# A nanobody against a RelE/ParE family toxin

The nanobody in this study covered the N-terminal strand of a type II toxin-antitoxin RelE/ParE family toxin from a Polyangiaceae bacterium, together with two neighbouring helices. The surface was largely hydrophobic, with polar side chains around it.

Target sequence: MNVFISTRAGRAAARINARWSKHADFPSTFAQELLEAIDFLGSVDTPGTPFPTEKRPGLKRLLMPKSRCHIHFEIDERKQMIRVLHVWDGRRETTPKL

Starting nanobody: QVQLAESGGGLVQPGGSLRLSCSASGGFFLIYTMGWYRQAPGKQRELVASIGLGRRGKTNYADSVKGRFTISRDNVEKRVYLEMNNLKPEDTAVYYCNAGDFVGEYWGQGTQVTVSS

Structure prediction before any mutation:
């Protein structure tokens, strides 16, 4: 499936990556995990875990365990597309409302 | 934010091949849709090929280059390639690397491709 990253998710990913690039002993950890996550989301049948909300009953979540970041996404089966709606750092942020 | 640099252009005979390369620095390469555009003298810049996110990003090609050109990306090395085969005189143009994100588009300075006998 194609993976699409929303404006909100793209801005968040860029901010997280900037922080990792400056501080960590392994400055590329987030970027490498995000690449692996994008490839995983596009290649598996039922990625992530259900994380439904009232607005988004099909919302799913994927944990990136090394960076401790989370990806919130939906699967559009009609368009064969995965929409990444948010990326957030579980150590620094509360769970976003989507 | 992202800076793009193209290379691999040159003079080639009809039927020949070239491989263009685009290196990216700055920004966050993984989230860009990448592409190649070209502009011949006196013509508008046109899309040649684009590639989406990830190692299996969706590719799109202009009809005039389908089956002859192949776009690819290397997300580790932050590079985009255009393999050009069976080149024709009408492929003569300046080729530009392009990166698009949620804010705007970013362009390289271009590399000249000349296909001539």
């Amino acid at each position: 499936m194609n993976v699409f990253i929303s404006t909100r998710a793209g801005r968040a990913a860029a901010r997280i990556n900037a922080r990792w690039s400056k501080h960590a002993d392994f400055p590329s950890t987030f970027a490498q995990e995000l690449l692996e996550a994008i490839d995983f989301l596009g290649s598996v049948d039922t990625p992530g875990t259900p994380f439904p909300t009232e607005k988004r009953p099909g919302l799913k979540r994927l944990l990136m365990p090394k960076s401790r970041c989370h990806i919130h996404f939906e699967i559009d089966e009609r368009k064969q597309m995965i929409r990444v709606l948010h990326v957030w750092d579980g150590r620094r942020e509360t769970t976003p409302k989507l | 934010q992202v800076q793009l640099a193209e290379s691999g252009g040159g003079l080639v005979q009809p039927g020949g091949s070239l491989r263009l390369s685009c290196s990216a620095s700055g920004g966050f390469f993984l989230i860009y849709t990448m592409g190649w555009y070209r502009q011949a003298p006196g013509k508008q810049r046109e899309l040649v090929a684009s590639i989406g996110l990830g190692r299996r990003g969706k590719t799109n090609y202009a009809d005039s280059v389908k089956g002859r050109f192949t776009i690819s990306r290397d997300n580790v090395e932050k590079r985009v390639y255009l393999e050009m085969n069976n080149l024709k005189p009408e492929d003569t143009a300046v080729y530009y690397c392009n990166a698009g994100d949620f804010v705007g588009e970013y362009w390289g300075q271009g590399t000249q491709v000349t296909v001539s006998s």

All structures and outcomes described here were computed, and none was measured. Residues are numbered sequentially along each chain, without an antibody numbering scheme. Every substitution was made in the nanobody, and each variant was built on and compared with the baseline, the best design up to that point.

## 1. Arg55Asn

Arg55 in CDR2 lay against the target's Leu35 and Asp39, holding Asp39 through both a salt bridge and a backbone hydrogen bond. With asparagine, predicted binding was greatly improved, and this variant became the baseline.

Asn55 kept the packing and the backbone bond, while a neutral hydrogen bond replaced the salt bridge. A shorter side chain may have met the aspartate at less cost in flexibility, though the contacts alone did not explain so large a gain.

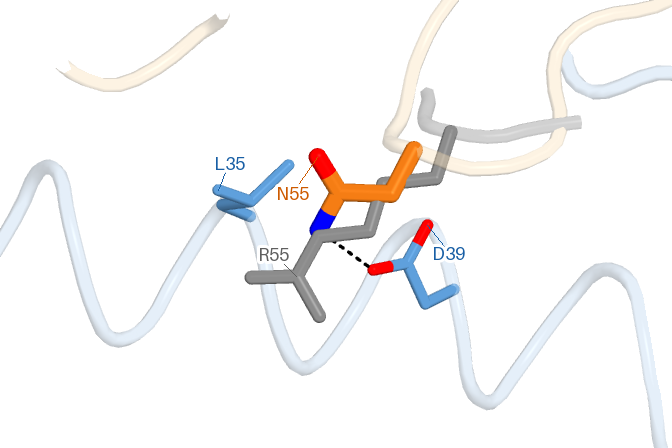
Arg55Asn beside the target's Leu35 and Asp39, with the old side chain in gray, the new one in orange and target residues in blue. Here and below, any dashes link polar atoms that lie close in one sampled model; some don't hold up in repeat predictions, and the text doesn't count them.

## 2. Leu53Ser + Asp101Leu

Leu53 in CDR2 rested on the target's Ile5, whereas Asp101 in CDR3 had no lasting contact. The variant scored below the baseline and was set aside.

Ser53 only grazed the target's Val3, Ile5 and Ile38. Leu101 reached the target's Thr7 and Gly10, but the binder's Phe102 lost those same partners, and CDR1 contacts shifted. Thinner hydrophobic packing at position 53 was one plausible cause.

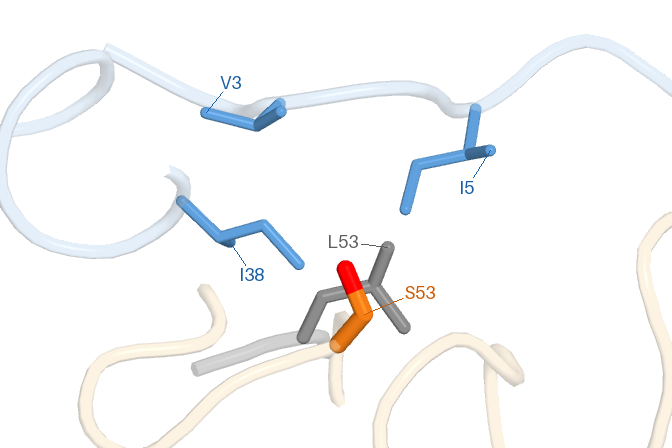
Leu53Ser with the target's Val3, Ile5 and Ile38.

## 3. Phe28Tyr + Leu53Ser

Phe28 in CDR1 sat between the two helices, against the target's Ala13, Asn17, Phe30, Ala31 and Leu34, while Leu53 touched its Ile5. This pair ranked far lower than the baseline.

The complex could not be modelled reliably. Both substitutions put a hydroxyl group into mostly nonpolar surroundings, and either might have been responsible.

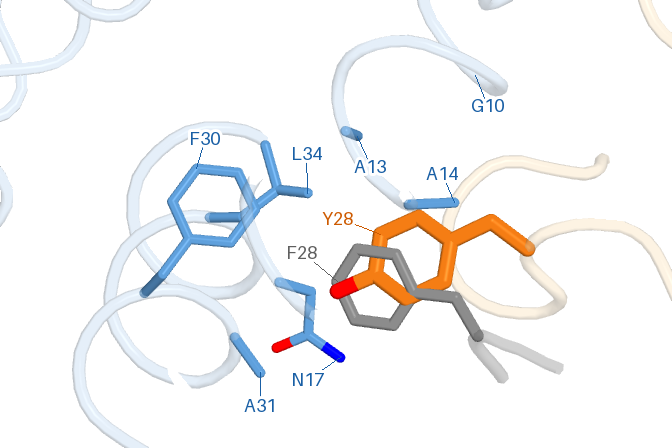
Phe28Tyr among the target's Ala13, Asn17, Phe30, Ala31 and Leu34.

## 4. Phe28Met + Leu53Phe

The same two residues, one between the target's helices and one on its Ile5, were exchanged for other hydrophobic side chains. Predicted binding was sharply reduced.

No dependable binding geometry emerged, which suggested that shape mattered as well as hydrophobicity. Methionine lacks the flat face of a ring, and phenylalanine is bulkier than leucine.

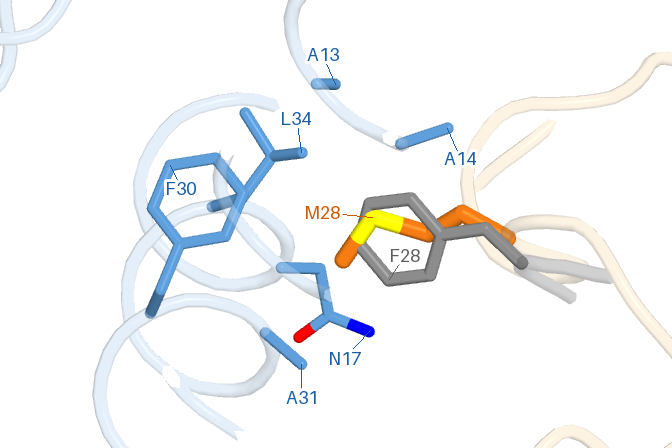
Phe28Met near the target's Ala13, Asn17, Phe30 and Leu34.

## 5. Leu30Ser + Ile31Pro

In CDR1, Leu30 covered the target's Ala31 and Leu35, and Ile31 met its Ile5 and Gly10. The combination was predicted to be very harmful.

The nanobody's position became uncertain. Serine removed nonpolar surface and proline constrained the backbone, so the loop may have lost both its packing and its shape.

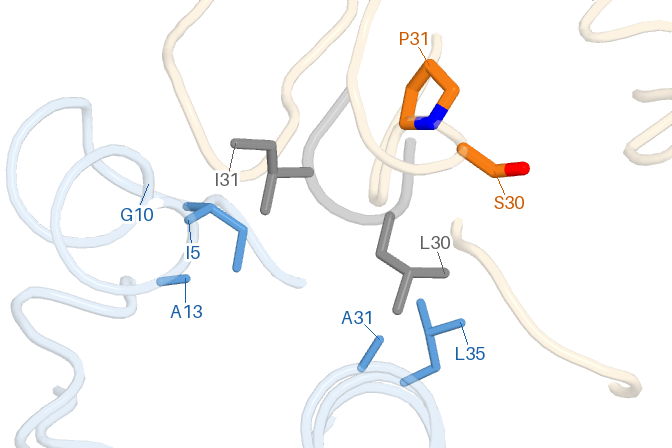
Leu30Ser + Ile31Pro with the target's Ile5, Gly10, Ala31 and Leu35.

## 6. Phe28Tyr

Here the only change was a hydroxyl added to the ring that lay against the target's Ala13, Phe30, Leu34 and their neighbours. The variant scored far below the baseline.

Again there was no trustworthy model of the complex. The pocket probably lacked either room or a hydrogen-bonding partner for the hydroxyl, and this substitution alone could have accounted for variant 3.

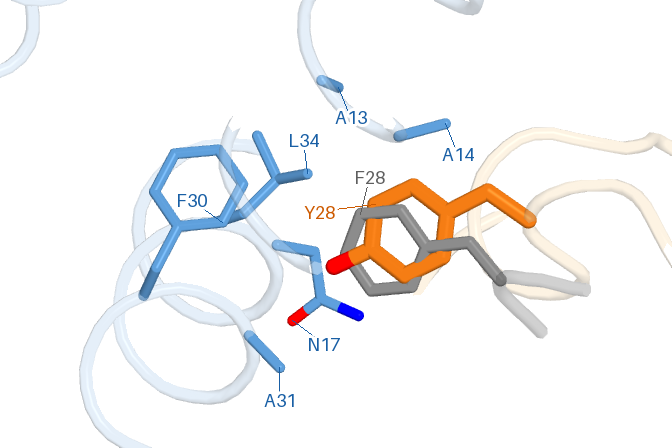
Phe28Tyr with the target's Ala13, Ala14, Asn17, Phe30, Ala31 and Leu34.

## 7. Ile31Phe + Phe102Arg

Ile31 touched the target's Ile5 and Gly10, and Phe102 in CDR3 lay along its Thr7, Gly10 and Arg11. A large reduction in binding was predicted.

No convincing placement was found. A ring at position 31 may have crowded the helix, while arginine at 102 would have brought a positive charge close to the target's Arg11.

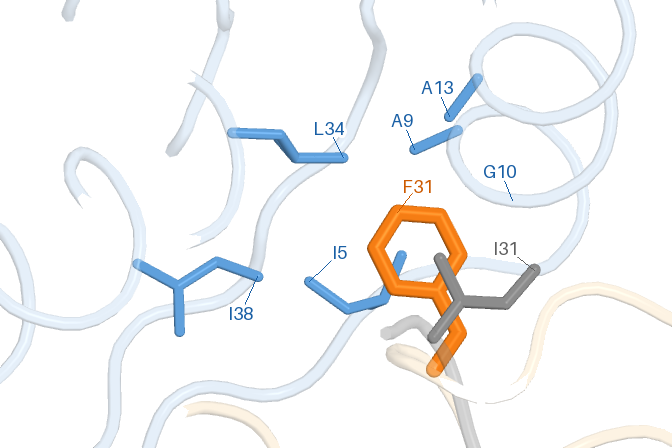
Ile31Phe near the target's Ile5, Gly10, Ala13 and Leu34.

## 8. Phe28Ser + Leu53Pro

These substitutions replaced the ring between the target's helices and the leucine on its Ile5. The variant ranked far lower.

Its contacts could not be assigned with confidence. Serine would have left most of the Phe28 pocket empty, a likely penalty, although the effect of the proline could not be separated from it.

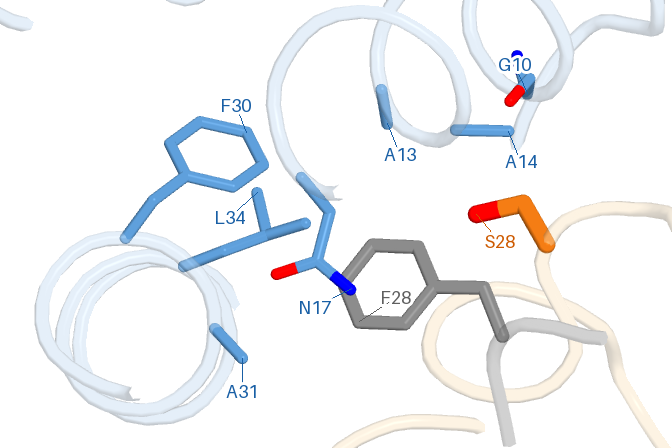
Phe28Ser facing the target's Ala13, Asn17, Phe30 and Leu34.

## 9. Leu53Tyr + Lys58Ile

Both CDR2 residues lay on the target's N-terminal strand, Leu53 at Ile5 and Lys58 at Asn2. Together the substitutions were predicted to be strongly harmful.

The model did not settle on a reliable arrangement. Tyrosine may have been too large for its site, and isoleucine offered no polar group to the target's asparagine.

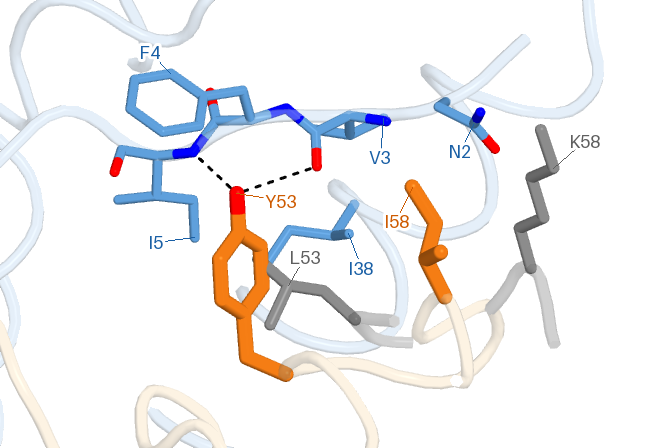
Leu53Tyr + Lys58Ile beside the target's Asn2, Val3, Ile5 and Ile38.

## 10. Leu53Ser

Leu53, the partner of the target's Ile5, was now changed on its own. Predicted binding fell steeply.

With no credible docking geometry, this baseline appeared to depend on the leucine's packing. Variant 2 had carried the same serine with a milder penalty, hinting that its Leu101 had partly compensated.

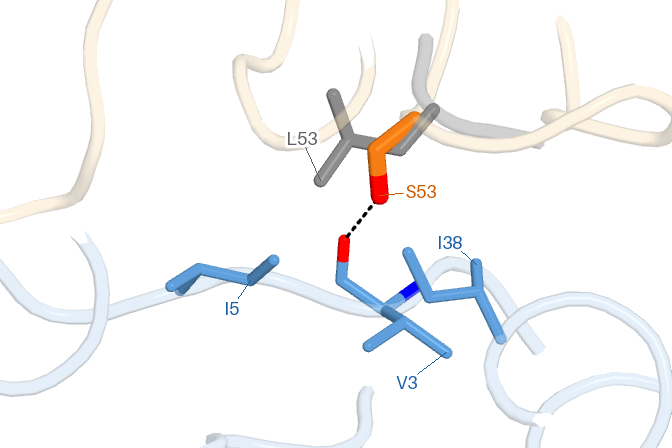
Leu53Ser near the target's Val3, Ile5 and Ile38.

## 11. Gly54Lys + Arg56Leu

In CDR2, Gly54 lightly brushed the target's Leu35, Ile38 and Asp39. Arg56 hydrogen-bonded to the target's Ser43 and to the backbone of its Asp39. The variant scored well below the baseline, a large loss.

The complex was too uncertain to yield new contacts. Leucine's side chain could not reproduce arginine's hydrogen bonds, and lysine may not have fitted where glycine approached the helix.

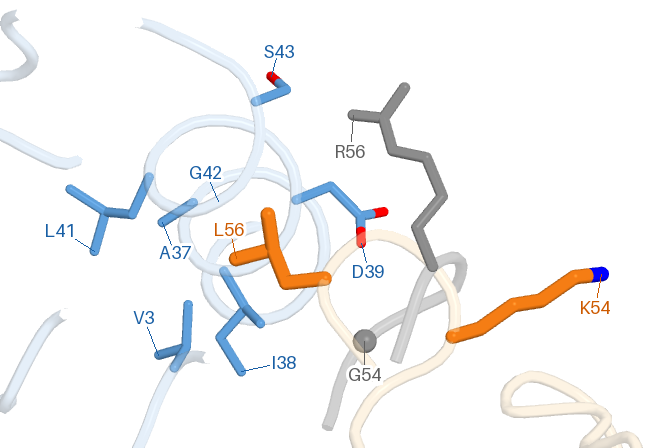
Gly54Lys + Arg56Leu, laid onto the earlier design's pose, near the target's Ile38, Asp39 and Ser43.

## 12. Asp101Leu + Val103Asp

Neither Asp101 nor Val103 in CDR3 had a persistent partner on the target. The pair was predicted to be helpful and was carried into the baseline.

Leu101 packed against the target's Ile5, Ser6 and Thr7. Asp103 touched Ser6 and hydrogen-bonded to both the side chain and backbone of Thr7. Elsewhere, the binder's Phe28 and Leu53 gained packing and Arg56 gained a backbone bond to the target's Asp39, while Asn55 lost its side-chain bond and Lys58 and framework Asn75 lost their packing. Two idle positions had acquired suitable partners, which probably outweighed those losses, though their separate shares were unknown.

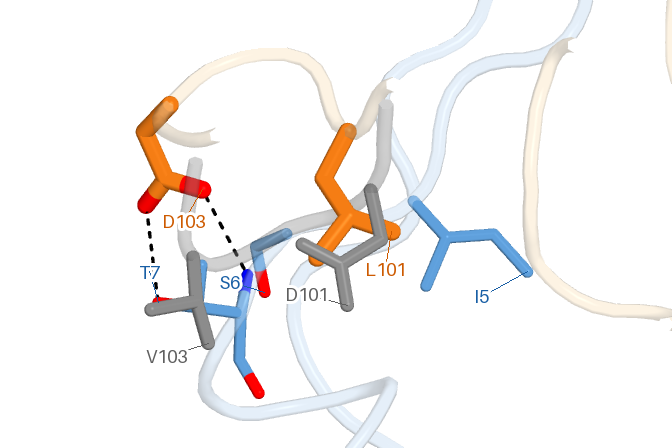
Asp101Leu + Val103Asp at the target's Ile5, Ser6 and Thr7, with the old binder laid onto the new pose.

## 13. Ile31Trp + Gly54Tyr

Ile31 lay on the target's Ile5 and Gly10, and Gly54 skimmed its Leu35, Ile38 and Asp39. This variant ranked far below the new baseline.

Trp31 reached the target's Ile5, Ala9, Ala13, Leu34, Val84 and Val87, and Tyr54 met its Leu35. However, the binder's Phe28 lost the target's Phe30, Leu30 lost Ala31, and Asn55 lost its backbone bond to Asp39. The large rings seemed to have gained contacts by displacing established ones.

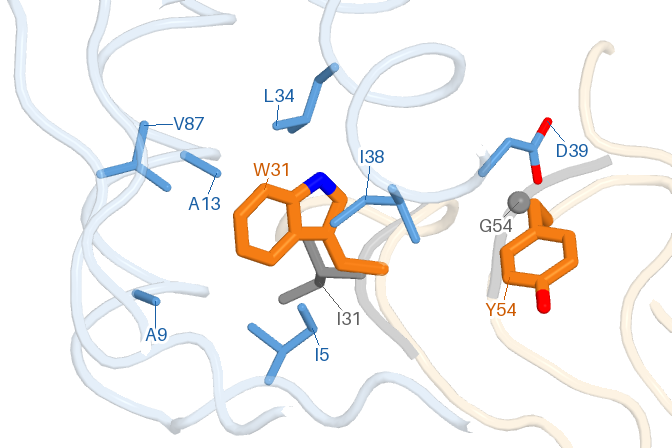
Ile31Trp + Gly54Tyr with the target's Ile5, Ala13, Leu34, Ile38, Asp39 and Val87.

## 14. Leu53Ser

In the current baseline, Leu53 contacted the target's Val3, Ile5 and Ile38. Predicted binding was essentially unchanged by serine, and leucine was retained.

Ser53 kept only Ile38. The binder's Phe102 moved off the target's Ile5 and Ser6 and gained Met81, while Phe28 lost Ala31. The contrast with variant 10 suggested that the added CDR3 contacts had made position 53 less critical.

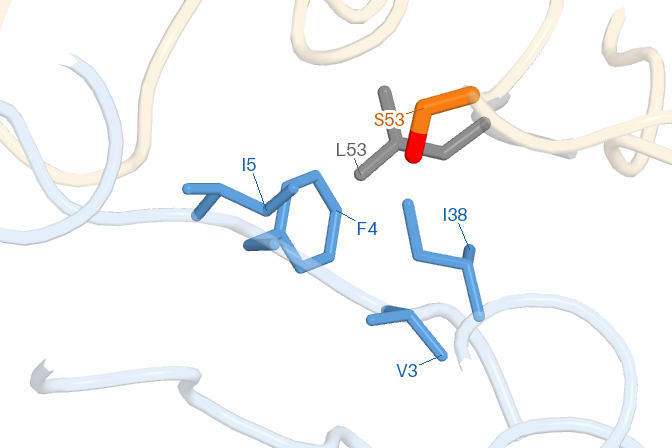
Leu53Ser with the target's Val3, Phe4, Ile5 and Ile38.

## 15. Leu30Ile + Ile31Val

Leu30 rested on the target's Ala31 and Leu35, and Ile31 on its Ile5 and Gly10. The variant scored above the baseline and replaced it.

Ile30 added the target's Leu34 to its partners, the smaller Val31 kept both existing ones, and Leu53 picked up the target's Phe4. These compact, branched side chains may together have let CDR1 sit more snugly.

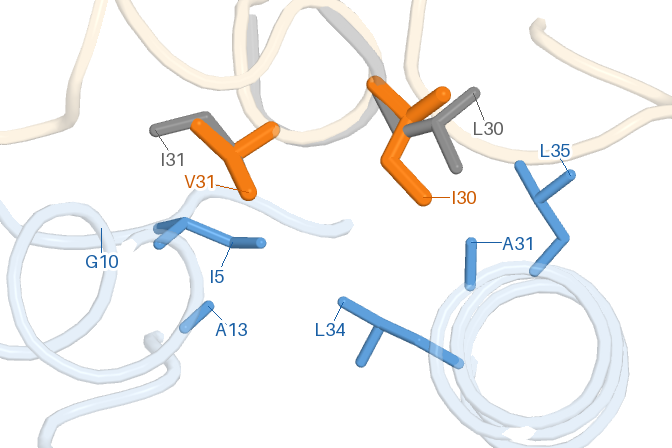
Leu30Ile + Ile31Val against the target's Ile5, Gly10, Ala31, Leu34 and Leu35.

## 16. Leu101Trp

Leu101 was in contact with the target's Ile5 and Thr7. Tryptophan was predicted to be harmful and was not kept.

The indole spread further, onto the target's Ser6, Gly10 and Arg11, but the binder's Ile30 lost the target's Leu34 and Val31 lost Gly10. Extra bulk in CDR3 probably came at the expense of the CDR1 fit.

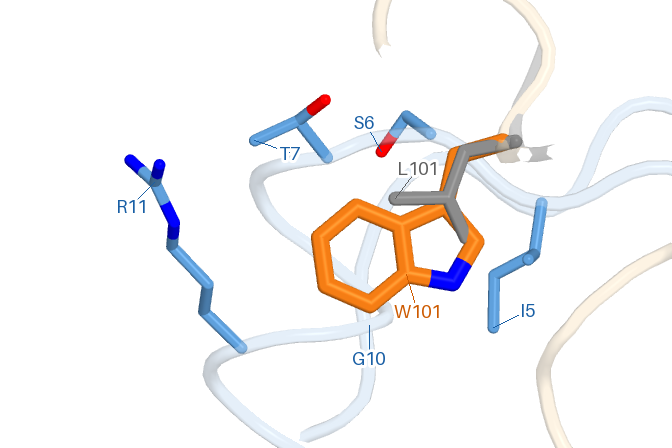
Leu101Trp along the target's Ile5, Ser6, Thr7, Gly10 and Arg11.

## 17. Leu53Pro

Leu53 now touched the target's Val3, Phe4, Ile5 and Ile38. Proline was predicted to be harmless but brought no clear gain, so the baseline stood.

Pro53 kept all of these partners except Phe4, and the binder's Val31 lost the target's Gly10. The small nonpolar ring apparently supplied enough packing in this background.

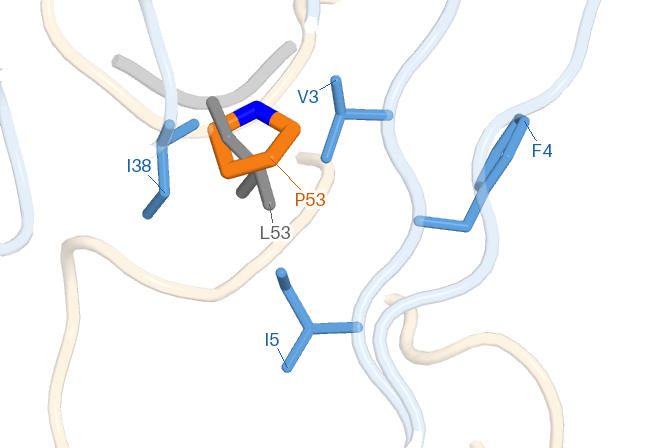
Leu53Pro against the target's Val3, Phe4, Ile5 and Ile38.

## 18. Leu53Tyr + Asn55Ser

Leu53 spanned the target's strand and Ile38, while Asn55 lay on its Leu35 and made a backbone hydrogen bond to its Asp39. Predicted binding was greatly reduced.

Tyr53 retained most of the packing and hydrogen-bonded to the backbone of the target's Val3 and Phe4. Ser55 bonded to Asp39 but left Leu35. Positions 55 and 56 both lost their backbone bonds to Asp39, and Val31 lost the target's Gly10. The new hydrogen bonds seemingly could not make up for a less well seated CDR2.

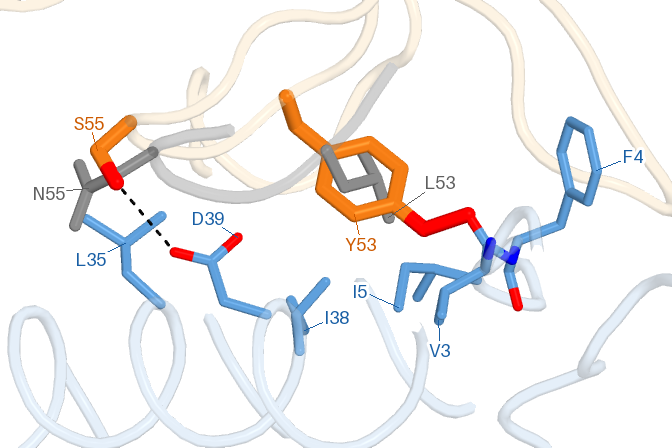
Leu53Tyr + Asn55Ser with the target's Val3, Phe4, Ile5, Leu35, Ile38 and Asp39.

## What the target asked of a binder

The best design was variant 15, carrying Leu30Ile + Ile31Val + Arg55Asn + Asp101Leu + Val103Asp. It ranked far higher than the starting nanobody, and its interface was predicted with confidence.

Final nanobody: QVQLAESGGGLVQPGGSLRLSCSASGGFFIVYTMGWYRQAPGKQRELVASIGLGNRGKTNYADSVKGRFTISRDNVEKRVYLEMNNLKPEDTAVYYCNAGLFDGEYWGQGTQVTVSS

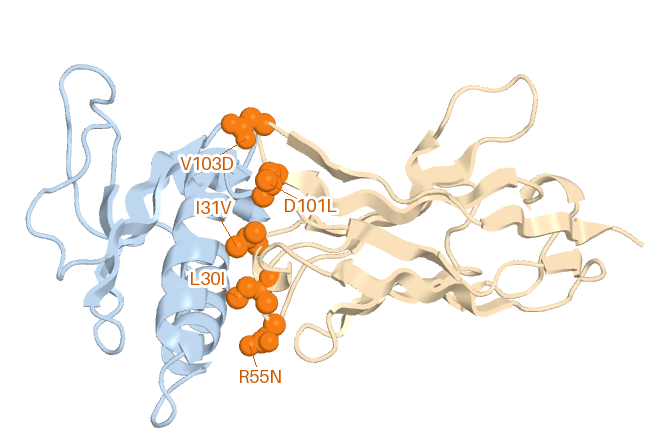
The whole final complex, with the target in pale blue, the binder in pale orange and side chains that differ from the start as orange spheres.

In CDR1, the predictions favored phenylalanine at position 28, between the target's helices, where even tyrosine was costly. Compact aliphatic residues suited 30 and 31, over the target's Leu34, Leu35 and Ile5.

In CDR2, they favored asparagine at 55 and backbone hydrogen bonds from 55 and 56 to the target's Asp39. Gly54 and Arg56 were best left in place on the limited evidence of paired substitutions. Leucine suited 53, although serine and proline were tolerated once CDR3 made more contacts.

In CDR3, they favored leucine at 101 with aspartate at 103, offering packing and hydrogen bonds around the target's Thr7. Phe102 ended up against the target's Phe4, Met81 and Arg83, with a backbone-to-backbone hydrogen bond to its Ile5.

Added bulk was the main thing to avoid. Every variant with a new aromatic ring at 31, 53, 54 or 101 ranked lower, although only Leu101Trp was tested alone. On this surface the predictions favored close-fitting side chains that preserved their neighbours' contacts.